# Nanobody mutations against a dienelactone hydrolase domain-containing protein

The target is a dienelactone hydrolase domain-containing protein from an Acidobacteriota bacterium.

Target sequence: MLSYKSQDKNIGVVVYEPQRSGTFPALLVIHGSSGPVSSFVGAYAQQLANLAYVVFFVRYFDATGTIWASISGIRTDFITWLVTLADAVTFVERHPKVDPRRIGMLGVSLGGYLSLSLASKDRRITAVASLMAGMPPEIVAETTYMPPTLLLHGEADATVPISEALVVESLLKRLGTKHELKIYPDRDIASRVWRKWTLLREHCVF

Starting nanobody, numbered sequentially along the chain: DVQLVESGGGLVQPGGSLRLSCAASESINKDYIEAWYRQGPGEQRELVAVIFWGGPPDYADSVKGRFTISRDNAKNMVYLLMSNLRPEDTAVYYCNRRGSKPWGQGTQVTVSS

The two are predicted to dock like this:
Amino acid sequence: MLSYKSQDKNIGVVVYEPQRSGTFPALLVIHGSSGPVSSFVGAYAQQLANLAYVVFFVRYFDATGTIWASISGIRTDFITWLVTLADAVTFVERHPKVDPRRIGMLGVSLGGYLSLSLASKDRRITAVASLMAGMPPEIVAETTYMPPTLLLHGEADATVPISEALVVESLLKRLGTKHELKIYPDRDIASRVWRKWTLLREHCVF
Amino acid sequence: DVQLVESGGGLVQPGGSLRLSCAASESINKDYIEAWYRQGPGEQRELVAVIFWGGPPDYADSVKGRFTISRDNAKNMVYLLMSNLRPEDTAVYYCNRRGSKPWGQGTQVTVSS
């Protein structure tokens, strides 16, 4: 596990590389509020690396010492995590196997909110995908730019309602941004995303 | 390598205003974060305000609506306009890029009733 400095904290990063030589697009994978241990990251990150991405799983909770984020904790720490992830992009773009012109983010739940929000603020991010997420309303109101965006959502998601993704889709339409919204009938979204590689390849990593 | 020097702190009454300044030794162009942090007595340093390159600023909830971060690229300056100050805003304030070393000396803000 590698690390980088952000805000005087060491931020852990697990890196999965293609086995062959060359430079490749990068994908930062951003976990949800339950933290890095509870997410599906390891198996899916390796599958993406096997498909020619350098995958970076970022343990951004290290910036705050968070184990599990509450709603109030999210409100308090959201901008700190945005800075942590902007510093992650700097770390990623300097990796010898990374093509710095092709850096994407894929976020789940809280990680999706963070990824969509940072993509609106940091032009180094060239595509973004979110699973079961949205954007804070105050960021939506100020957003004038988004890169190509893939929105993935379960129809029956009670924790993050589908309306959160629909608000982001409305923003993307208003901006004229290349995008796609995929709605799945059940909660098994993560396995479907990884197995539907063509959608990720076309929209997220360019 | 870039040196950052904070100034503009002082003693102020509750409800008052101050403008903090951050002078940078080198131009801050694209792809950098400009931020203000503060550290109160016996507390950890906390992020107060941030400008992302090319995006609008963001604020900690505790200061939203009262503080405004801005920059003047021609002068290599970053500012923090603080209004409606409260005793809990008492801290040493630091400017920084990307939230890491080196930190300057900071500038003390004291809000005293």
């Amino acid at each position: 596990m590698l690390s980088y400095k952000s805000q005087d904290k060491n931020i852990g990063v697990v890196v999965y590389e293609p086995q062959r030589s060359g430079t490749f697009p990068a994908l930062l994978v951003i976990h949800g509020s339950s933290g890095p241990v509870s997410s599906f990251v390891g198996a899916y990150a390796q599958q993406l690396a096997n498909l020619a991405y350098v995958v970076f799983f970022v343990r951004y909770f290290d910036a705050t010492g968070t184990i599990w984020a509450s709603i109030s904790g999210i409100r308090t720490d959201f901008i700190t995590w945005l800075v942590t992830l902007a510093d992650a992009v700097t770390f990623v773009e300097r990796h010898p196997k990374v093509d710095p012109r092709r850096i994407g983010m894929l976020g789940v739940s809280l990680g999706g909110y963070l990824s969509l929000s940072l993509a609106s603020k940091d032009r180094r991010i060239t595509a973004v995908a979110s699973l079961m997420a949205g954007m804070p309303p105050e960021i939506v109101a100020e957003t004038t730019y988004m890169p190509p965006t893939l929105l993935l959502h379960g129809e029956a998601d009670a924790t993050v309602p589908i309306s959160e993704a629909l608000v982001v889709e409305s923003l993307l339409k208003r901006l004229g941004t290349k995008h796609e919204l995929k709605i799945y009938p059940d909660r098994d979204i993560a396995s479907r995303v990884w197995r539907k590689w063509t959608l990720l390849r076309e929209h997220c990593v360019f | 390598d870039v040196q950052l020097v904070e100034s503009g702190g002082g003693l102020v009454q509750p409800g008052g205003s101050l403008r903090l300044s951050c002078a940078a030794s080198e131009s801050i162009n694209k792809d950098y974060i400009e931020a203000w942090y503060r550290q109160g007595p016996g507390e950890q340093r906390e992020l107060v305000a941030v400008i992302f390159w090319g995006g609008p600023p963001d604020y900690a909830d505790s200061v939203k609506g009262r503080f405004t971060i801005s920059r003047d690229n021609a002068k290599n300056m970053v500012y923090l306009l603080m209004s409606n100050l409260r005793p809990e805003d008492t801290a040493v304030y630091y400017c920084n890029r990307r939230g890491s070393k080196p930190w300057g000396q900071g500038t003390q803000v004291t809000v005293s009733s």

Every structure here, and every gain, loss or neutral effect, is a computational estimate rather than a measurement.

## Candidate 1

Q: What happens on mutating the binder's Phe52 to Tyr and Asp58 to Pro, both in CDR2?

A: The candidate ranks lower than the starting sequence, which remains the parent. Phe52 lies against target Leu82, Val83, Ala86, Leu118 and Lys121, a largely nonpolar patch that may not suit a hydroxyl. Asp58 touches target Ile79 and forms a salt bridge with Lys121, which proline cannot do. The candidate has no reliable pose, so these reasons are inferences.

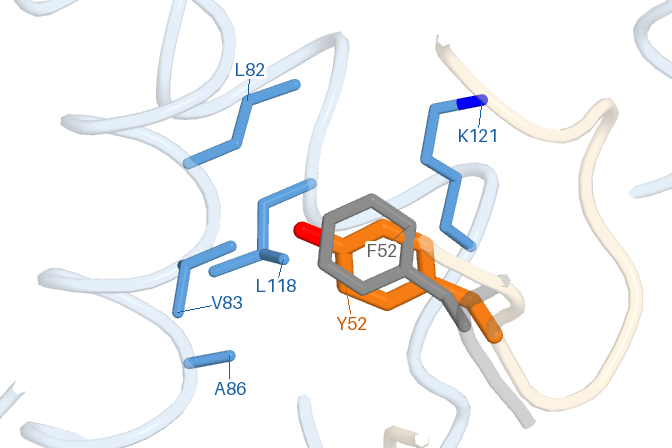
Phe52 to Tyr, with the old side chain gray, the new one orange, and target Leu82, Val83, Ala86, Leu118 and Lys121 blue. In every panel, a dashed line is a polar contact in that particular model; the text follows the consensus of the predictions, so the two can differ.

## Candidate 2

Q: How do Val50 to Met and Asp58 to Ser fare in CDR2?

A: The calculation disfavors them. Val50 rests on target Val83, where a longer methionine might be crowded, and serine lacks the charge that pairs Asp58 with target Lys121. Either could matter, but the new contacts are uncertain.

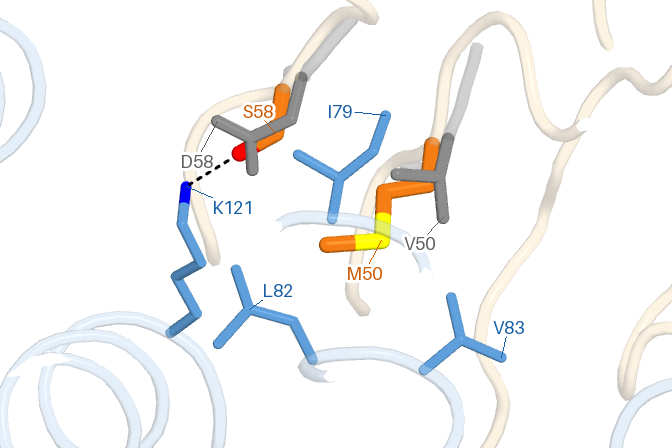
Val50 to Met and Asp58 to Ser, with target Ile79, Leu82, Val83 and Lys121.

## Candidate 3

Q: What follows from Phe52 to Val together with Gly99 to Thr in CDR3?

A: Predicted affinity is lower, and no dependable pose emerges. Valine is probably too short to cover the patch beneath Phe52. Gly99 makes backbone-to-backbone hydrogen bonds with target Gln7 and Asp8, and threonine, which permits fewer backbone angles, may disturb them.

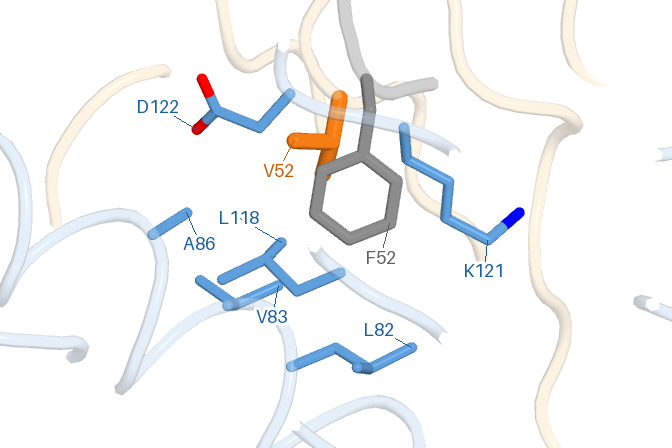
Phe52 to Val, overlaid on the parent's pose, with target Leu82, Val83, Ala86, Leu118 and Lys121.

## Candidate 4

Q: What is the effect of Phe52 to Trp and Pro57 to Thr in CDR2?

A: This candidate ranks far higher and becomes the parent sequence. Trp52 keeps the contacts with target Leu82, Ala86, Leu118 and Lys121, though not Val83. Its broader ring plausibly fits the leucines and the lysine's hydrocarbon stem more fully. Binder position 57 only grazes target Glu142 before and after, which makes tryptophan the likelier contributor, although neither mutation is tested alone.

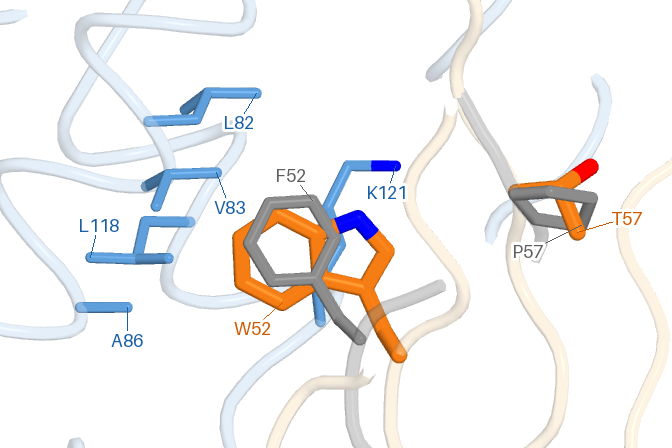
Phe52 to Trp and Pro57 to Thr, with target Leu82, Val83, Ala86, Leu118 and Lys121.

## Candidate 5

Q: How does the binder respond to Thr57 to Tyr and Tyr59 to Met in CDR2?

A: It ranks far worse and cannot be placed with confidence. In the parent, Thr57 just brushes target Glu142, and Tyr59 brushes target Ile79. Such light contacts do not explain so large a drop.

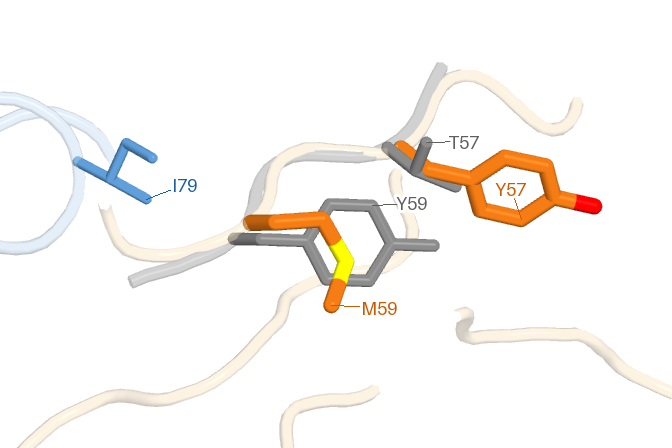
Thr57 to Tyr and Tyr59 to Met, with target Ile79.

## Candidate 6

Q: What about Asp31 to Ser in CDR1 and Ser100 to Gln in CDR3?

A: The ranking is essentially unchanged, and the parent stays. Binder position 31 loses a faint contact with target Arg124, while position 100 trades faint contacts with target Lys5, Gln7 and Asp8 for one with Arg94. Exchanging polar side chains at these marginal sites appears to matter little.

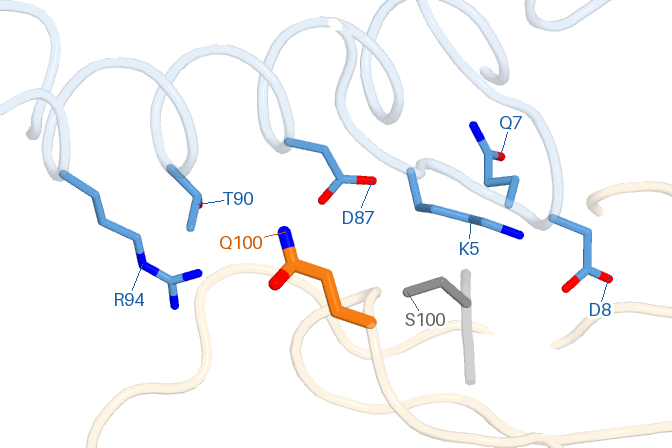
Ser100 to Gln, with target Lys5, Gln7, Asp8, Asp87, Thr90 and Arg94.

## Candidate 7

Q: Where does a candidate with Trp52 to Tyr and Gly99 to Glu rank?

A: It ranks far below the parent, with no trustworthy pose. Tyrosine offers less surface than tryptophan to target Leu82, Ala86, Leu118 and Lys121. Glutamate may strain the backbone pairing with target Gln7 and Asp8, or be repelled by that aspartate.

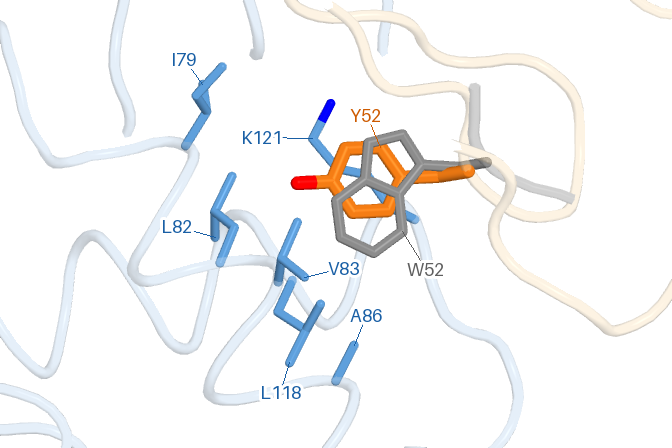
Trp52 to Tyr, overlaid on the parent's pose, with target Ile79, Leu82, Val83, Ala86, Leu118 and Lys121.

## Candidate 8

Q: What results from Trp52 to Phe plus Pro56 to Met in CDR2?

A: The pair is strongly disfavored by the calculation. The smaller ring returns to the patch around target Leu82 and Leu118, and a flexible methionine replaces a rigid proline that skims target Lys121. The new contacts are unresolved. The result fits a preference for Trp52, though Met56 may share the blame.

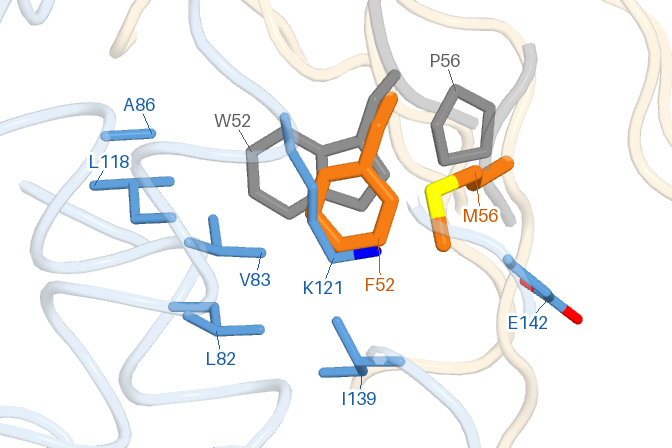
Trp52 to Phe and Pro56 to Met, with target Leu82, Ala86, Leu118, Lys121, Ile139 and Glu142.

## Candidate 9

Q: How do Pro56 to Tyr and Ser100 to Asn compare with the parent?

A: They rank lower. Where proline hardly reaches the target, Tyr56 lies against target Lys121 and Glu142 and hydrogen-bonds to Thr144, including its backbone. Asn100 remains peripheral, grazing target Lys5, Asp87, Thr90 and Arg94. The contacts do not account for the decline, a reminder that added hydrogen bonds need not raise predicted affinity.

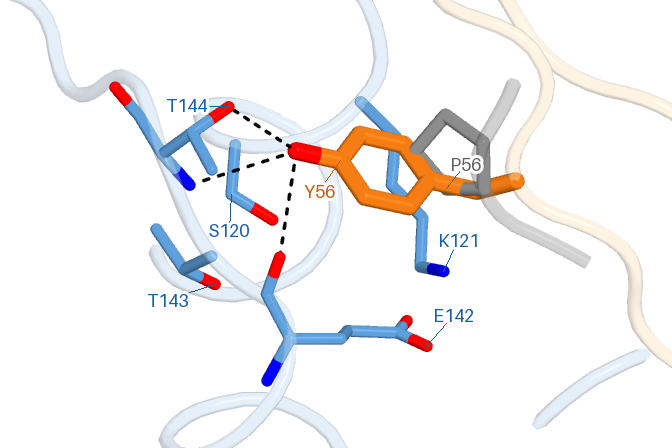
Pro56 to Tyr, with target Ser120, Lys121, Glu142, Thr143 and Thr144.

## Candidate 10

Q: What happens when Asp31 to Trp accompanies Ser100 to Gln?

A: Predicted affinity falls. Trp31 settles against target Arg123, Gln100 has no persistent contact, and binder Tyr37 gains a hydrogen bond to target Gln7. Candidate 6 also carries Gln100 and is neutral, so the difference points to Trp31. Its new contact may not repay the cost of accommodating a bulky ring at the interface edge.

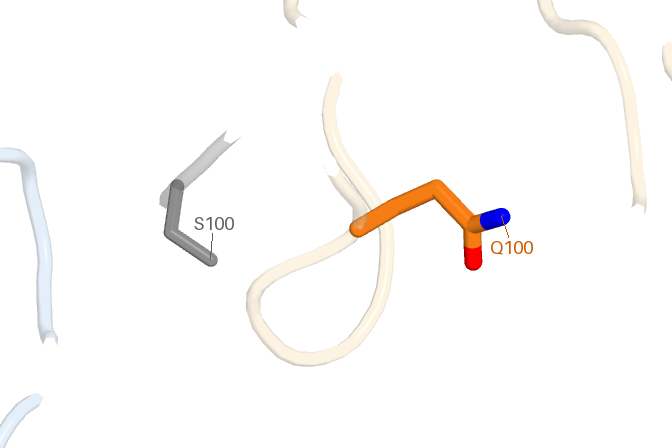
Ser100 to Gln, with the parent overlaid on the new pose and no target residue near enough to draw.

## Candidate 11

Q: What do Ile33 to Thr in CDR1 and Gly99 to Tyr do?

A: They make the binder rank much worse, and its placement is uncertain. Threonine presents less nonpolar surface where Ile33 meets target Val83. A large ring at binder position 99 could also disrupt the backbone hydrogen bonds to target Gln7 and Asp8.

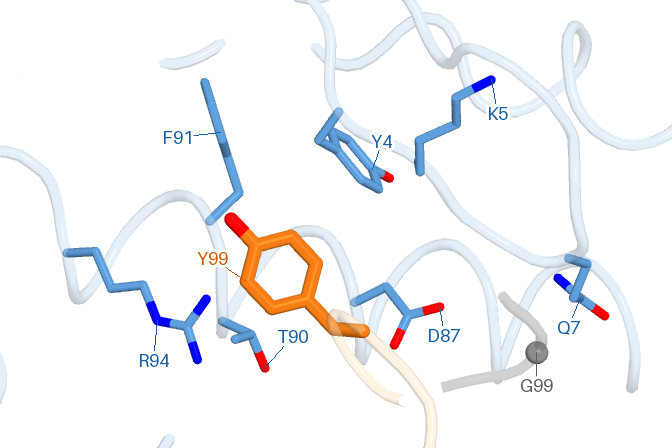
Gly99 to Tyr, overlaid on the parent's pose, with target Tyr4, Lys5, Gln7, Asp87, Thr90, Phe91 and Arg94.

## Candidate 12

Q: How does the calculation treat Tyr32 to Arg in CDR1 with Ser100 to Pro?

A: It strongly disfavors them. Neither side chain at binder position 32 holds a steady contact, and Pro100 loses serine's light touch on target Lys5, Gln7 and Asp8. Elsewhere, binder Trp52 loses contact with target Ala86. The harm may be indirect, perhaps through proline constraining the backbone beside Gly99.

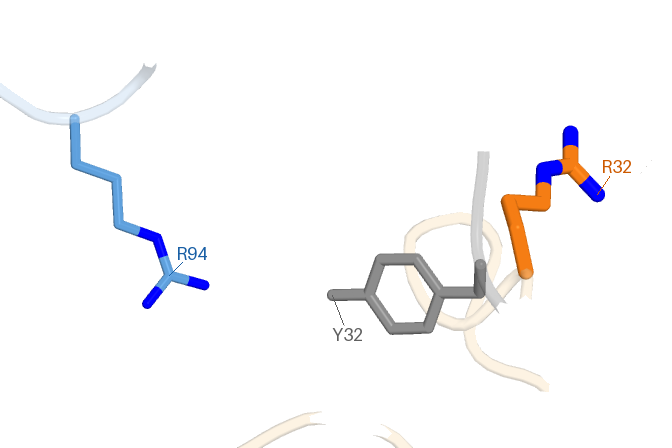
Tyr32 to Arg, with target Arg94.

## Candidate 13

Q: What comes of Ile33 to Tyr in CDR1 and Gly54 to Asn in CDR2?

A: Predicted affinity is much higher, and both mutations enter the parent sequence. Whereas Ile33 rests only on target Val83, Tyr33 spans target Val83, Ala86 and Asp87 and hydrogen-bonds to the aspartate. A ring with a polar tip seems well suited to this helix, where nonpolar surface borders a charge. Asn54 reaches target Lys121, which glycine does not, and binder Leu47 and Val50 gain contacts with target Val83 and Ile79, respectively. Either mutation, or both, could drive the gain.

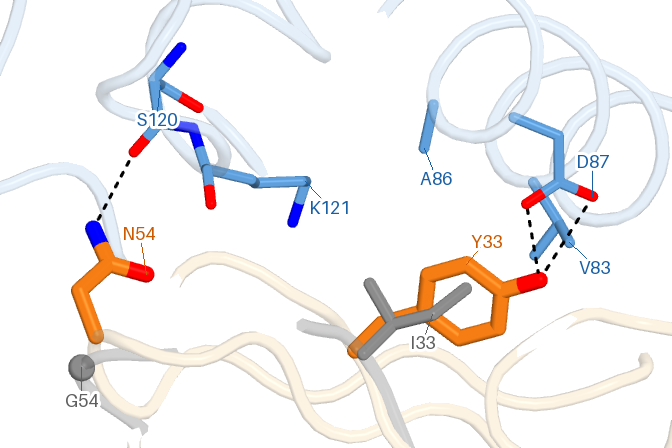
Ile33 to Tyr and Gly54 to Asn, with target Val83, Ala86, Asp87, Ser120 and Lys121.

## Candidate 14

Q: What is the outcome of Tyr32 to Ala and Tyr33 to Thr?

A: The candidate ranks far lower. In the parent, Tyr32 now leans on target Arg124, and Tyr33 covers target Val83, Ala86 and Asp87. Neither smaller replacement keeps a stable contact. The pose shifts, separating binder Val50 from target Ile79 and binder Trp52 from target Ala86, and breaking the Gly99 hydrogen bond to target Gln7. CDR1 thus appears to help seat the rest of the interface.

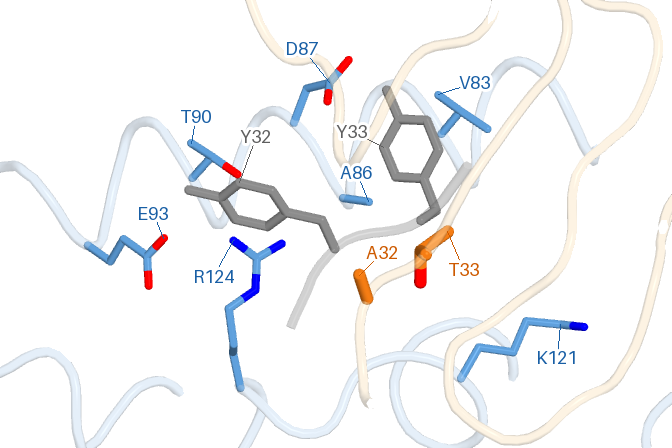
Tyr32 to Ala and Tyr33 to Thr, with target Val83, Ala86, Asp87, Thr90 and Arg124.

## Candidate 15

Q: How do Asp31 to Gln and Thr57 to Gln affect the ranking?

A: It stays about level, so neither is kept. Binder position 31 has no lasting contact in either form, and position 57 still only grazes target Glu142. Both sites seem to tolerate these polar exchanges.

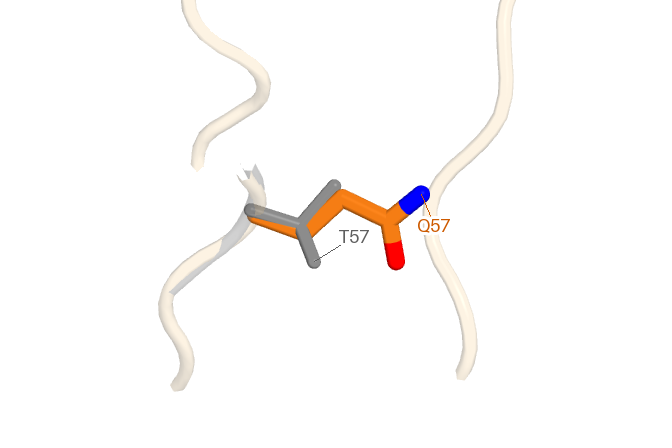
Thr57 to Gln, with no target residue close enough to show.

## Candidate 16

Q: What happens with Tyr32 to Ile and Pro56 to Leu?

A: The calculation favors this candidate, which becomes the parent sequence. Ile32 keeps the contact with target Arg124 and adds Asp122. Leu56 lies against target Glu142, which proline only brushes, and binder Asp61 gains a contact with target Arg75. Medium-sized aliphatic groups may fit well against the carbon portions of charged side chains, but the two mutations' shares are unknown.

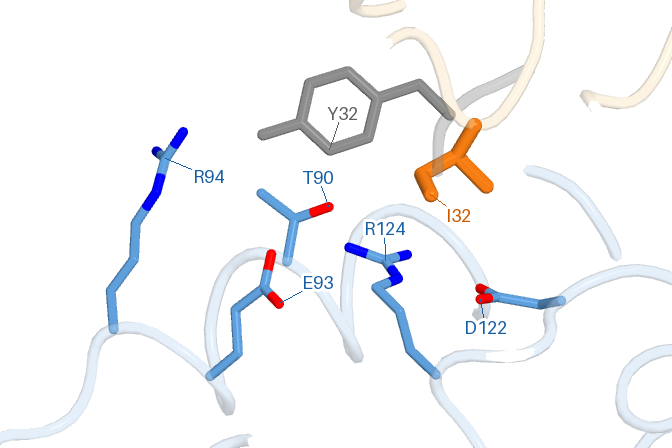
Tyr32 to Ile, with target Thr90, Glu93, Arg94, Asp122 and Arg124.

## Candidate 17

Q: How do Trp52 to Tyr and Gly99 to Ser fare?

A: They rank far worse, and the binder adopts a different pose. Tyr52 sits on target Ile79 and Val83, away from tryptophan's partners Leu82, Ala86, Leu118 and Lys121. Ser99 hydrogen-bonds to target Asp87 in place of the backbone pairing with Gln7 and Asp8. The new contacts apparently cannot make up for the old ones.

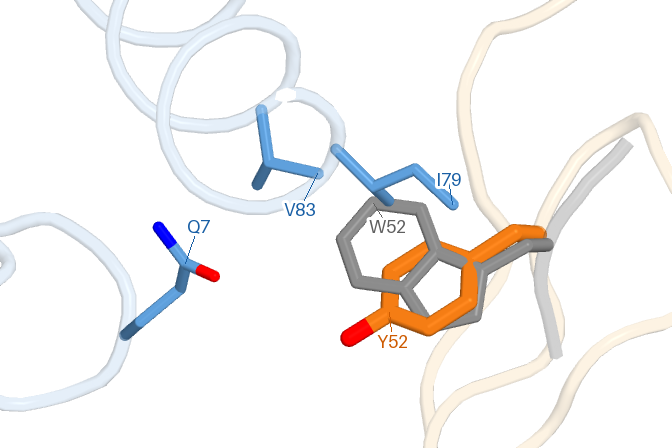
Trp52 to Tyr, with the parent overlaid on the new pose, and target Gln7, Ile79 and Val83.

## What the predictions favor

Candidate 16 is the best design and ranks far above the start. It carries Tyr32 to Ile, Ile33 to Tyr, Phe52 to Trp, Gly54 to Asn, Pro56 to Leu and Pro57 to Thr, and its interface is modelled with confidence.

Final sequence: DVQLVESGGGLVQPGGSLRLSCAASESINKDIYEAWYRQGPGEQRELVAVIWWNGLTDYADSVKGRFTISRDNAKNMVYLLMSNLRPEDTAVYYCNRRGSKPWGQGTQVTVSS

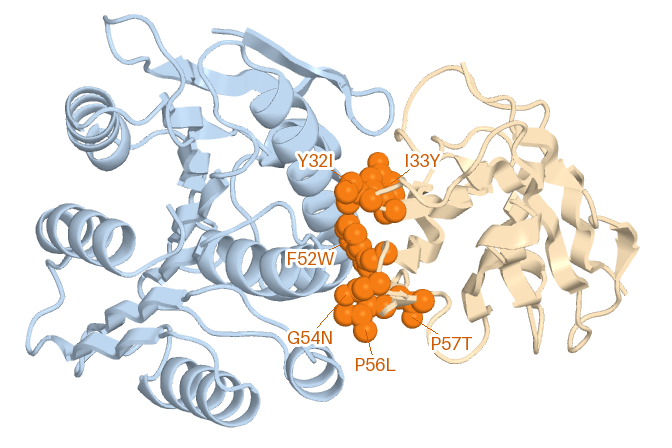
The final complex, with the target pale blue, the binder pale orange and the side chains that differ from the start as orange spheres.

The predictions favor large aromatics against the target's helices: Trp52 on target Leu82, Ala86, Leu118 and Lys121, and Tyr33 across target Val83 and Ala86 with a hydrogen bond to Asp87. The binder's nonpolar Leu47 and Val50 cover target Ile79 and Val83. At the edges, aliphatic Ile32 and Leu56 are favored together, the first meeting target Asp122 and Arg124 and the second Glu142.

Polar contacts complete the modelled interface. Binder Gly99 pairs with the backbone of target Gln7 and Asp8, and that aspartate also takes a salt bridge from binder Arg45 and a hydrogen bond from Trp103. Target Lys121 forms a salt bridge with binder Asp58, and its backbone hydrogen-bonds to binder Trp53.

Candidates rank lower when they shrink binder position 52, put threonine at 33, or replace Gly99 or Asp58, although each such mutation comes with a second one. The predictions also discourage tryptophan at 31 and the combination of Arg32 with Pro100, and they show little to gain from serine at 31 or glutamine at 31, 57 or 100.